The target is a HEAT repeat domain-containing protein from the Bacteroidota/Chlorobiota group. Its site spans several helices and adjoining loops, mixing charged, polar and nonpolar side chains.

Target sequence: MTLDLIKYLKGGDLRSNAKAKELATLIETQYDFNALFHFLHSKDRLLIMRAADVLEKISRGHPNYLWPHQRDILHFLKTAKHKEFKWHLAQMVGRLPLTPIQRLEVSDVLTSWVTDSSESKIVRVNALQALYDINKQYHEREGEIQELIRNLKKEKIPSLISRIRKLTSS

The starting design, a 76-residue minibinder: MSMSKEEYLEYLFNTARSIWKKDGSEAGKAAALEILDAAEELAVGSPELEKILSRISSLRKMIDQGYDPEKDDYLD

Co-folded model of the target and the binder:
């Protein structure tokens, strides 16, 4: 498939915009996914946001498409500056086959995002979700997660309280 | 007195938010997202509009992920 990714990500202007769901249906191979992933190295905040959005949608059904990019994703996790990139990275990082050392590194970054009171609430919520999912999957750090949740409740932030309620409801 | 670009973007943002709050169906989400796409296009490349562009990005993500439209703290 030959695809003009720039056209989809930048839109046609006036009214035509990047259509993440449509683009996601057109990406059918690892090759196409890799081409889209390359846009995360752009200096354009909007282009990164739109590419990350499509990649996140694709990786829900094809998490293995992320695996060749593990090194880059872990690097991005440590270096991302913009909330839009961070909140998509948080959603994708749990889809990687992480080693025990990598899980520790990922959990440390996610915890720093969750506990940063100046961080976007969307980033904090997505980081908490990812942290919870990773540690639930590997049965690790449960006491640390419960302590984190207890401290987050003290902040009394509606979005965090709502997500905590969903996570701890069983 | 004409509406400034920033005032017009705030109007579009509030309109999209209102549509989504009133109609959470796929049609309501699509209508809200179309308005946000137009607003985003108008704001891109203007550093003085970074604040409204950031709020547009947050609202788009909320709609996409099905977050509670009444949780205004997502937009802060």
């Amino acid at each position: 498939m030959t695809l003009d990714l720039i056209k989809y990500l930048k839109g046609g202007d006036l009214r035509s915009n990047a259509k993440a769901k449509e683009l996601a249906t057109l990406i059918e191979t690892q090759y196409d996914f890799n081409a889209l992933f390359h846009f995360l190295h752009s200096k354009d905040r909007l282009l990164i946001m739109r590419a990350a959005d499509v990649l996140e949608k694709i990786s829900r059904g094809h998490p293995n498409y992320l695996w060749p990019h593990q090194r880059d994703i872990l690097h991005f996790l440590k270096t991302a500056k913009h909330k839009e990139f961070k909140w998509h990275l948080a959603q994708m990082v749990g889809r990687l086959p992480l080693t025990p050392i990598q899980r520790l590194e990922v959990s440390d970054v996610l915890t720093s995002w969750v506990t940063d009171s100046s961080e976007s609430k969307i980033v904090r919520v997505n980081a908490l979700q990812a942290l919870y999912d990773i540690n639930k999957q590997y049965h690790e750090r449960e006491g640390e997660i419960q302590e984190l949740i207890r401290n987050l409740k003290k902040e009394k932030i509606p979005s965090l309280i709502s997500r905590i309620r969903k996570l701890t409801s069983s | 007195m004409s509406m400034s670009k920033e005032e017009y973007l705030e109007y579009l943002f509030n309109t999209a938010r209102s549509i989504w709050k009133k109609d959470g169906s796929e049609a309501g989400k699509a209508a809200a997202l179309e308005i946000l796409d137009a607003a985003e296009e108008l704001a891109v490349g203007s550093p003085e509009l970074e604040k409204i562009l950031s709020r547009i990005s947050s609202l788009r993500k909320m709609i996409d992920q099905g977050y509670d439209p009444e949780k205004d703290d997502y937009l802060d």

None of these binders has been made or tested, so all structures and binding effects are predictions. Each mutant is built from and compared with the current lead, initially the starting design.

## Mutant 1

Is D to L at binder position 72 likely to strengthen binding?

Result: No, it probably weakens it greatly. Loop residue D72 has no stable target contact, yet the mutant cannot be placed reliably on the target. The contacts do not explain this; perhaps aspartate helps shape the loop. D72 stays.

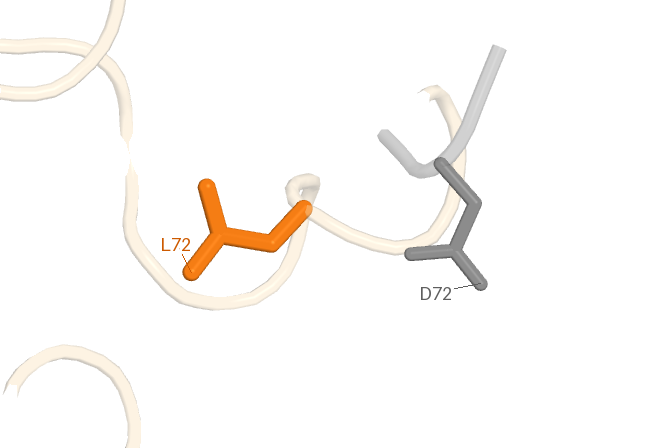
D to L at position 72, overlaid on the lead's pose, with the old side chain gray and the new orange; target residues, otherwise blue, are too distant to appear. Here and below, any dashes link polar atoms that lie close in one sampled model; some don't hold up in repeat predictions, and the text doesn't count them.

## Mutant 2

With Y to W at position 67 and K to N at position 71, does the design bind better or worse?

Result: Better; predicted binding improves. In the binder's loop, W67 keeps tyrosine's contact with target I122 and trades a hydrogen bond to target N126 for packing against V125 and S159. Position 71 leaves target P158 to rest on S159 and hydrogen-bond to S162. The larger ring or the new bond could be responsible, and both edits carry forward.

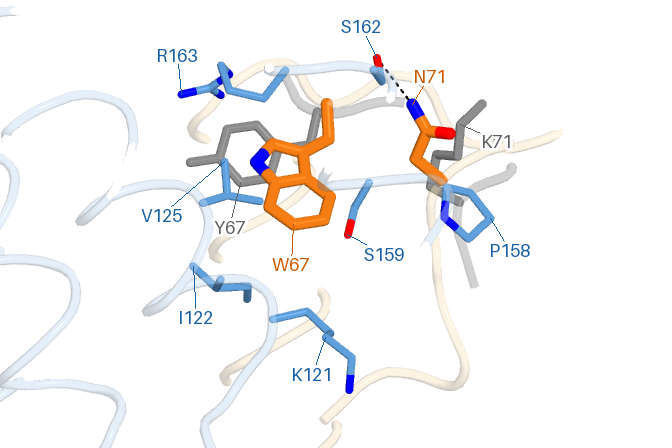
Y to W at position 67 and K to N at position 71, near target I122, V125, P158, S159 and S162.

## Mutant 3

Does D to P at position 37 make the binder hold less or more avidly?

Result: Far less avidly, by prediction. D37, in binder helix 2, lies against target R15 and S16, whereas the mutant finds no convincing placement. Proline lacks a backbone amide hydrogen and may distort the helix. The edit is dropped.

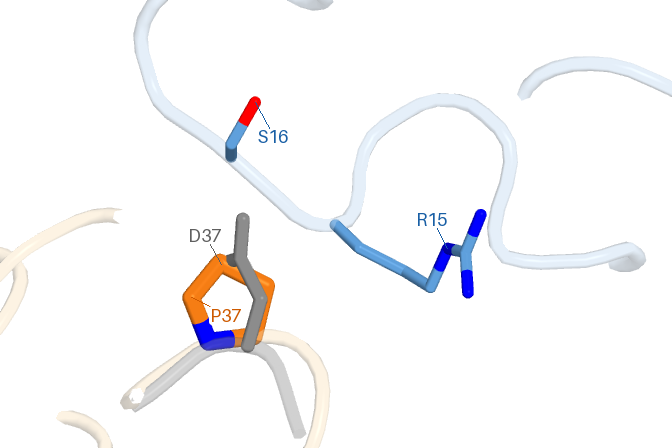
D to P at position 37, overlaid on the lead's pose beside target R15 and S16.

## Mutant 4

Would K to S at position 61 improve on the current lead?

Result: No, it is a predicted setback. From helix 3, K61 packs against target W87 and I122 and hydrogen-bonds to H88 and Q91. Serine keeps only the W87 contact, probably because it is too short to reach the others. The lead keeps lysine.

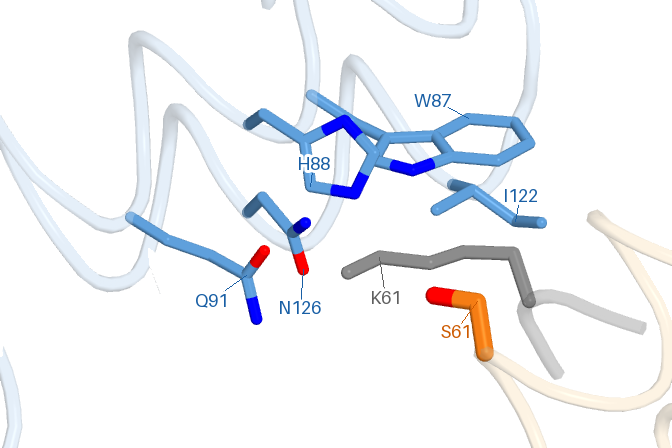
K to S at position 61, with target W87, H88, Q91 and I122.

## Mutant 5

What happens to binding with E to L at position 40?

Result: Computed binding increases. This helix 2 position gives up a salt bridge to target R50 and only grazes target L46 and M49. Elsewhere, binder L33 and D37 gain contacts with target N17, and binder S57 hydrogen-bonds to target E84. Leucine may suit its nonpolar neighbors and let the helices settle. This mutant becomes the current lead.

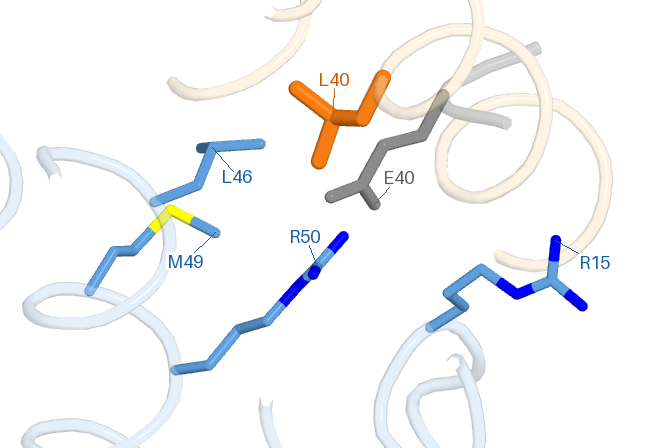
E to L at position 40, with target L46, M49 and R50.

## Mutant 6

What is the binding verdict on Q to K at position 65?

Result: Unfavorable, with much weaker binding expected. Q65 in helix 3 hydrogen-bonds to target N126, while lysine yields no dependable model of the complex. Added positive charge near target R163 and binder K61 is one possible cause. Q65 stays.

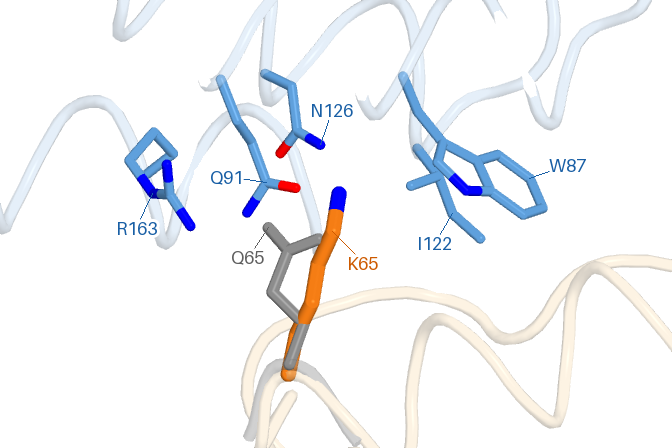
Q to K at position 65, overlaid on the lead's pose near target Q91, N126 and R163.

## Mutant 7

Is E to I at position 50 likely to strengthen binding?

Result: No, it is probably neutral. This helix 3 residue exchanges a salt bridge with target R45 for packing against it. The binder shifts, gaining contacts with target G11, G12 and L46 and losing some with S16 and N17. These changes may cancel, and the lead stands.

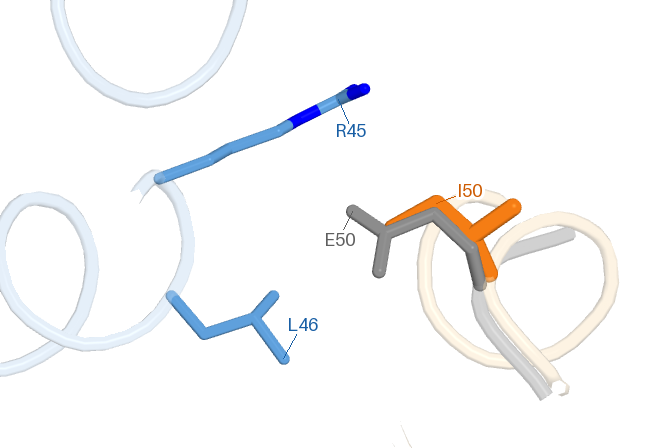
E to I at position 50 near target R45 and L46, with the old binder overlaid on the new pose.

## Mutant 8

With L to F at position 40 and S to V at position 58, is binding better or worse?

Result: Worse; modelled binding drops sharply. F40 presses on target L46, M49 and E84, where leucine made only light contact. V58, in helix 3, touches target W87 but loses serine's hydrogen bond to target K83. Excess bulk or the lost bond could be at fault, but neither edit is isolated. Both are dropped.

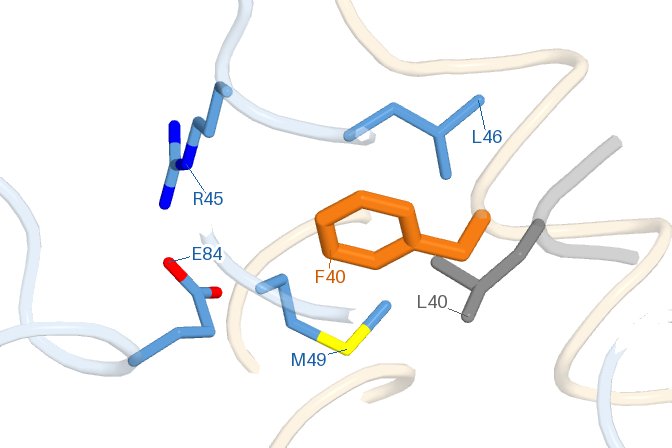
L to F at position 40, with target L46, M49 and E84.

## Mutant 9

Does D to L at position 64 give less or more avid binding?

Result: Binding is predicted to be far less avid. D64 in helix 3 hydrogen-bonds to target N17 and forms a salt bridge with K57, though it sits near the target's like-charged D53. Leucine can make neither bond, and the mutant's placement is uncertain. Those bonds seem to outweigh the repulsion, and D64 stays.

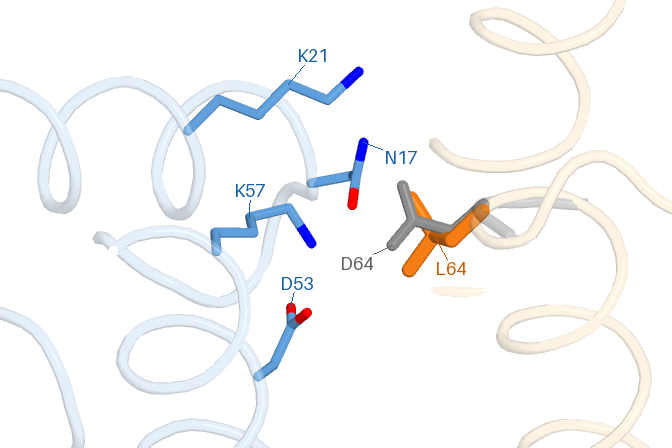
D to L at position 64, overlaid on the lead's pose near target N17, K21, D53 and K57.

## Mutant 10

Would N to L at position 71 improve on the current lead?

Result: No, it is computed to be a lateral change. N71 here touches target S159, and leucine extends that contact to P158 and S162. Extra packing at this spot apparently adds little, and N71 remains.

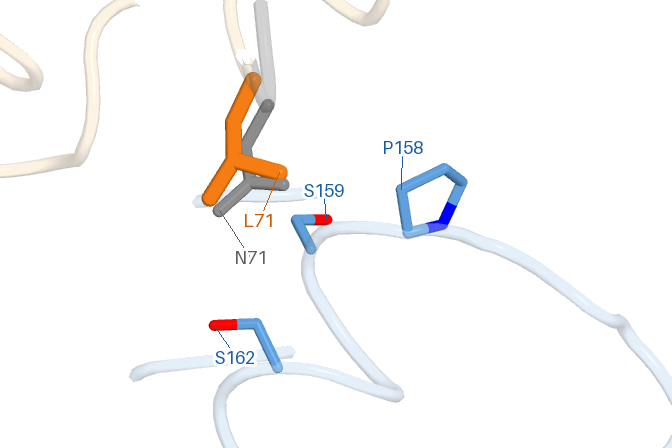
N to L at position 71, with target P158, S159 and S162.

## Mutant 11

What happens to binding with K to Y at position 61?

Result: Predicted binding increases. Tyrosine preserves lysine's packing against target W87 and I122 and its hydrogen bond to Q91. It loses the bond to target H88 but adds one to N126 and leans on Q91, while binder L40 sits closer against target L46 and M49. A ring tipped with a hydroxyl plausibly suits this partly nonpolar, partly polar patch. This mutant is now the current lead.

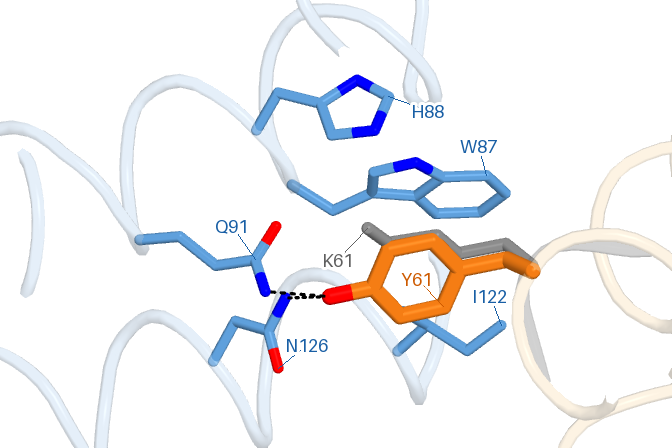
K to Y at position 61, with target W87, H88, Q91, I122 and N126.

## Mutant 12

What is the verdict on Q to E at position 65 with D to Q at position 76?

Result: Indifferent, with no real change expected. Q65, now hydrogen-bonded to target Q91, gives way to a glutamate that pairs with target R60 but approaches the target's negative E56. At the binder's end, Q76 loses aspartate's salt bridge to target K121. Gains and losses may balance, and neither edit is kept.

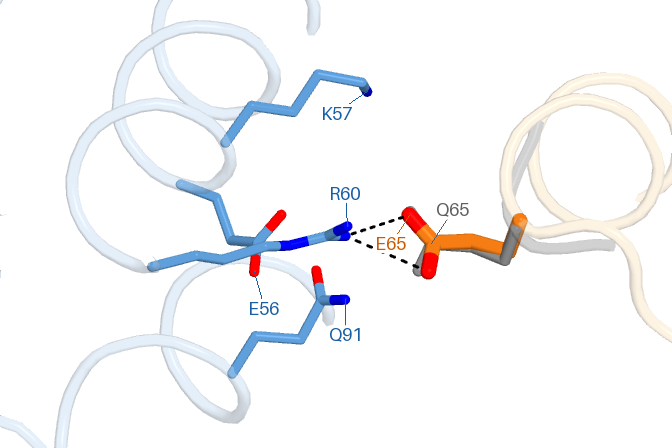
Q to E at position 65, with target E56, R60 and Q91.

## Mutant 13

Is D to Q at position 73 likely to strengthen binding?

Result: No, it probably weakens it. Loop residue D73 nestles against target K121, P158 and S159, hydrogen-bonding to both the backbone and side chain of S159. Glutamine merely brushes P158, and binder Y74 loses contact with target I122 and V125. The short carboxylate appears to anchor the loop, and it stays.

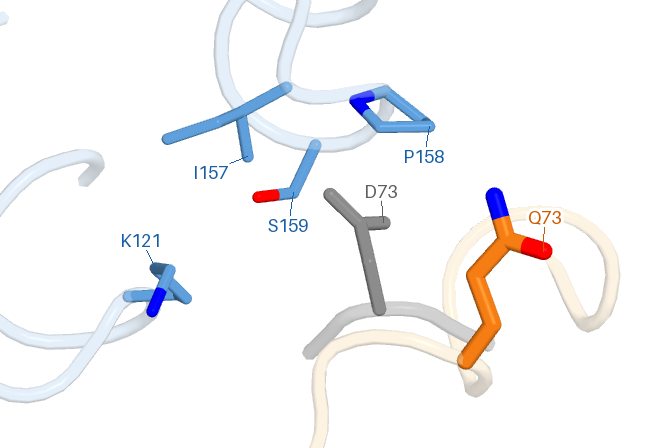
D to Q at position 73, with target K121, P158 and S159.

## Mutant 14

With Y to E at position 61 and D to L at position 73, is binding better or worse?

Result: Worse; predicted binding drops. E61 still touches target W87 and I122, but lacks tyrosine's hydrogen bonds and brings negative charge near target D53. L73 holds none of aspartate's contacts, and binder Y74 loses packing too. Either edit could hurt, and both are discarded.

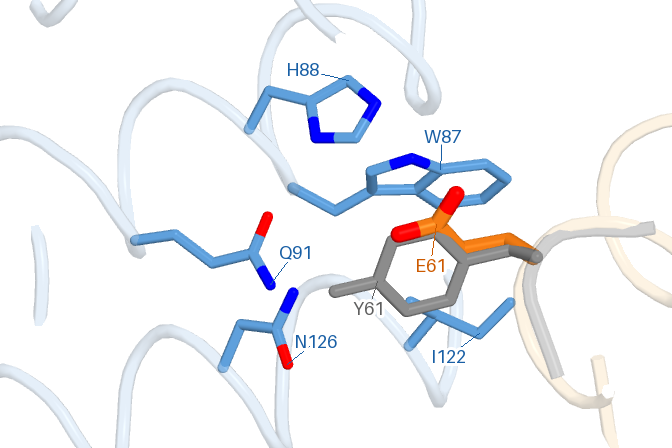
Y to E at position 61, with target W87, Q91, I122 and N126.

## Mutant 15

Does E to D at position 41 with D to Q at position 76 give less or more avid binding?

Result: Binding is modelled as about equally avid. In helix 2, D41 keeps the salt bridge to target R50 and swaps contact with target R15 for a hydrogen bond to the G12 backbone. Q76 replaces the salt bridge to target K121 with a bond between backbones. These look like even trades, and the lead is unchanged.

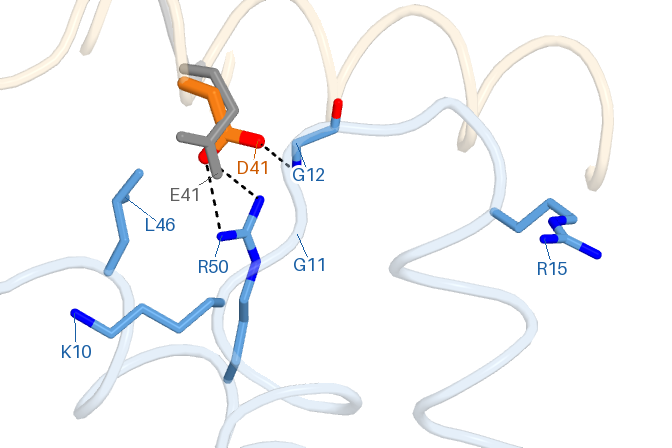
E to D at position 41, with target G12, R15 and R50.

## Mutant 16

Would V to Y at position 44 with Y to D at position 61 improve on the current lead?

Result: No, it is a large predicted setback. Loop position 44 moves from target L46 to R50. D61 hydrogen-bonds to target W87 and H88, but loses Q91, I122 and N126 and lies near the target's acidic D53. The binder shifts, losing contacts with target N17. A short acid probably fits poorly here, though Y44 may share the blame. Neither edit is kept.

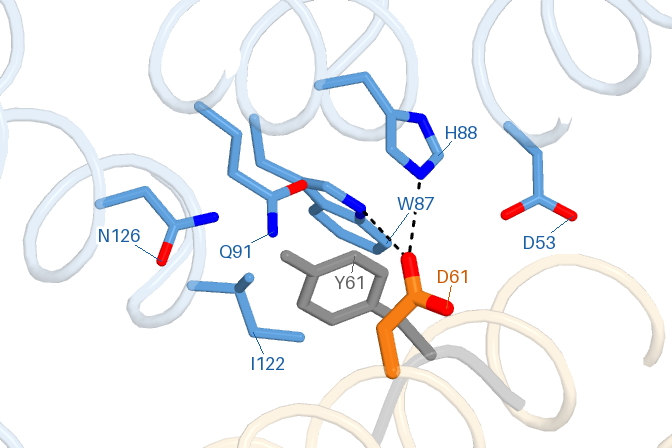
Y to D at position 61, with target D53, W87, H88, Q91, I122 and N126.

## What the target favors

The best design is mutant 11, predicted to bind far better than the start. It carries E to L at position 40, K to Y at position 61, Y to W at position 67 and K to N at position 71.

Its sequence: MSMSKEEYLEYLFNTARSIWKKDGSEAGKAAALEILDAALELAVGSPELEKILSRISSLRYMIDQGWDPENDDYLD

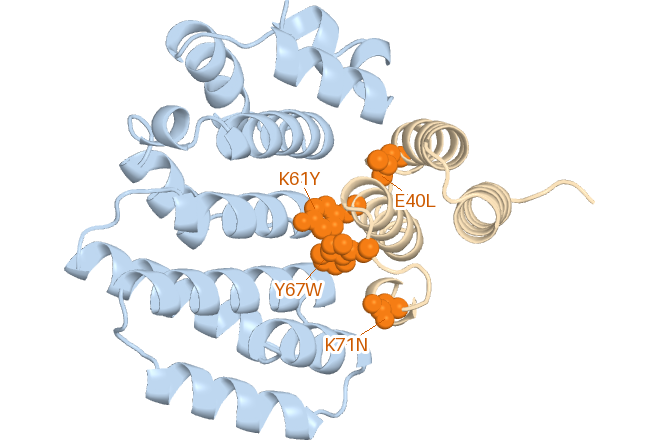
The final complex, with the target pale blue, the binder pale orange and side chains that differ from the start as orange spheres.

In binder helix 3, the predictions favor a large side chain at position 61 that both packs and hydrogen-bonds, with tyrosine the best tried, and aspartate at 64 facing target N17 and K57. In helix 2, they favor leucine at 40 beside target L46 and M49. In the closing loop, they favor aspartate at 73 against target S159, and at 72 despite its lack of contacts. Binder W67 and N71 help as a pair, although 71 also accepts leucine. Positions 41, 50 and 76 appear tolerant of the edits tried.

The predictions argue against proline at binder position 37, serine at 61, lysine at 65, and replacing the aspartates at 64, 72 or 73. Acids at 61, phenylalanine at 40, tyrosine at 44 and valine at 58 are suspect, but appear only in paired edits. Overall, the modelled target favors added packing that leaves its main polar anchors intact.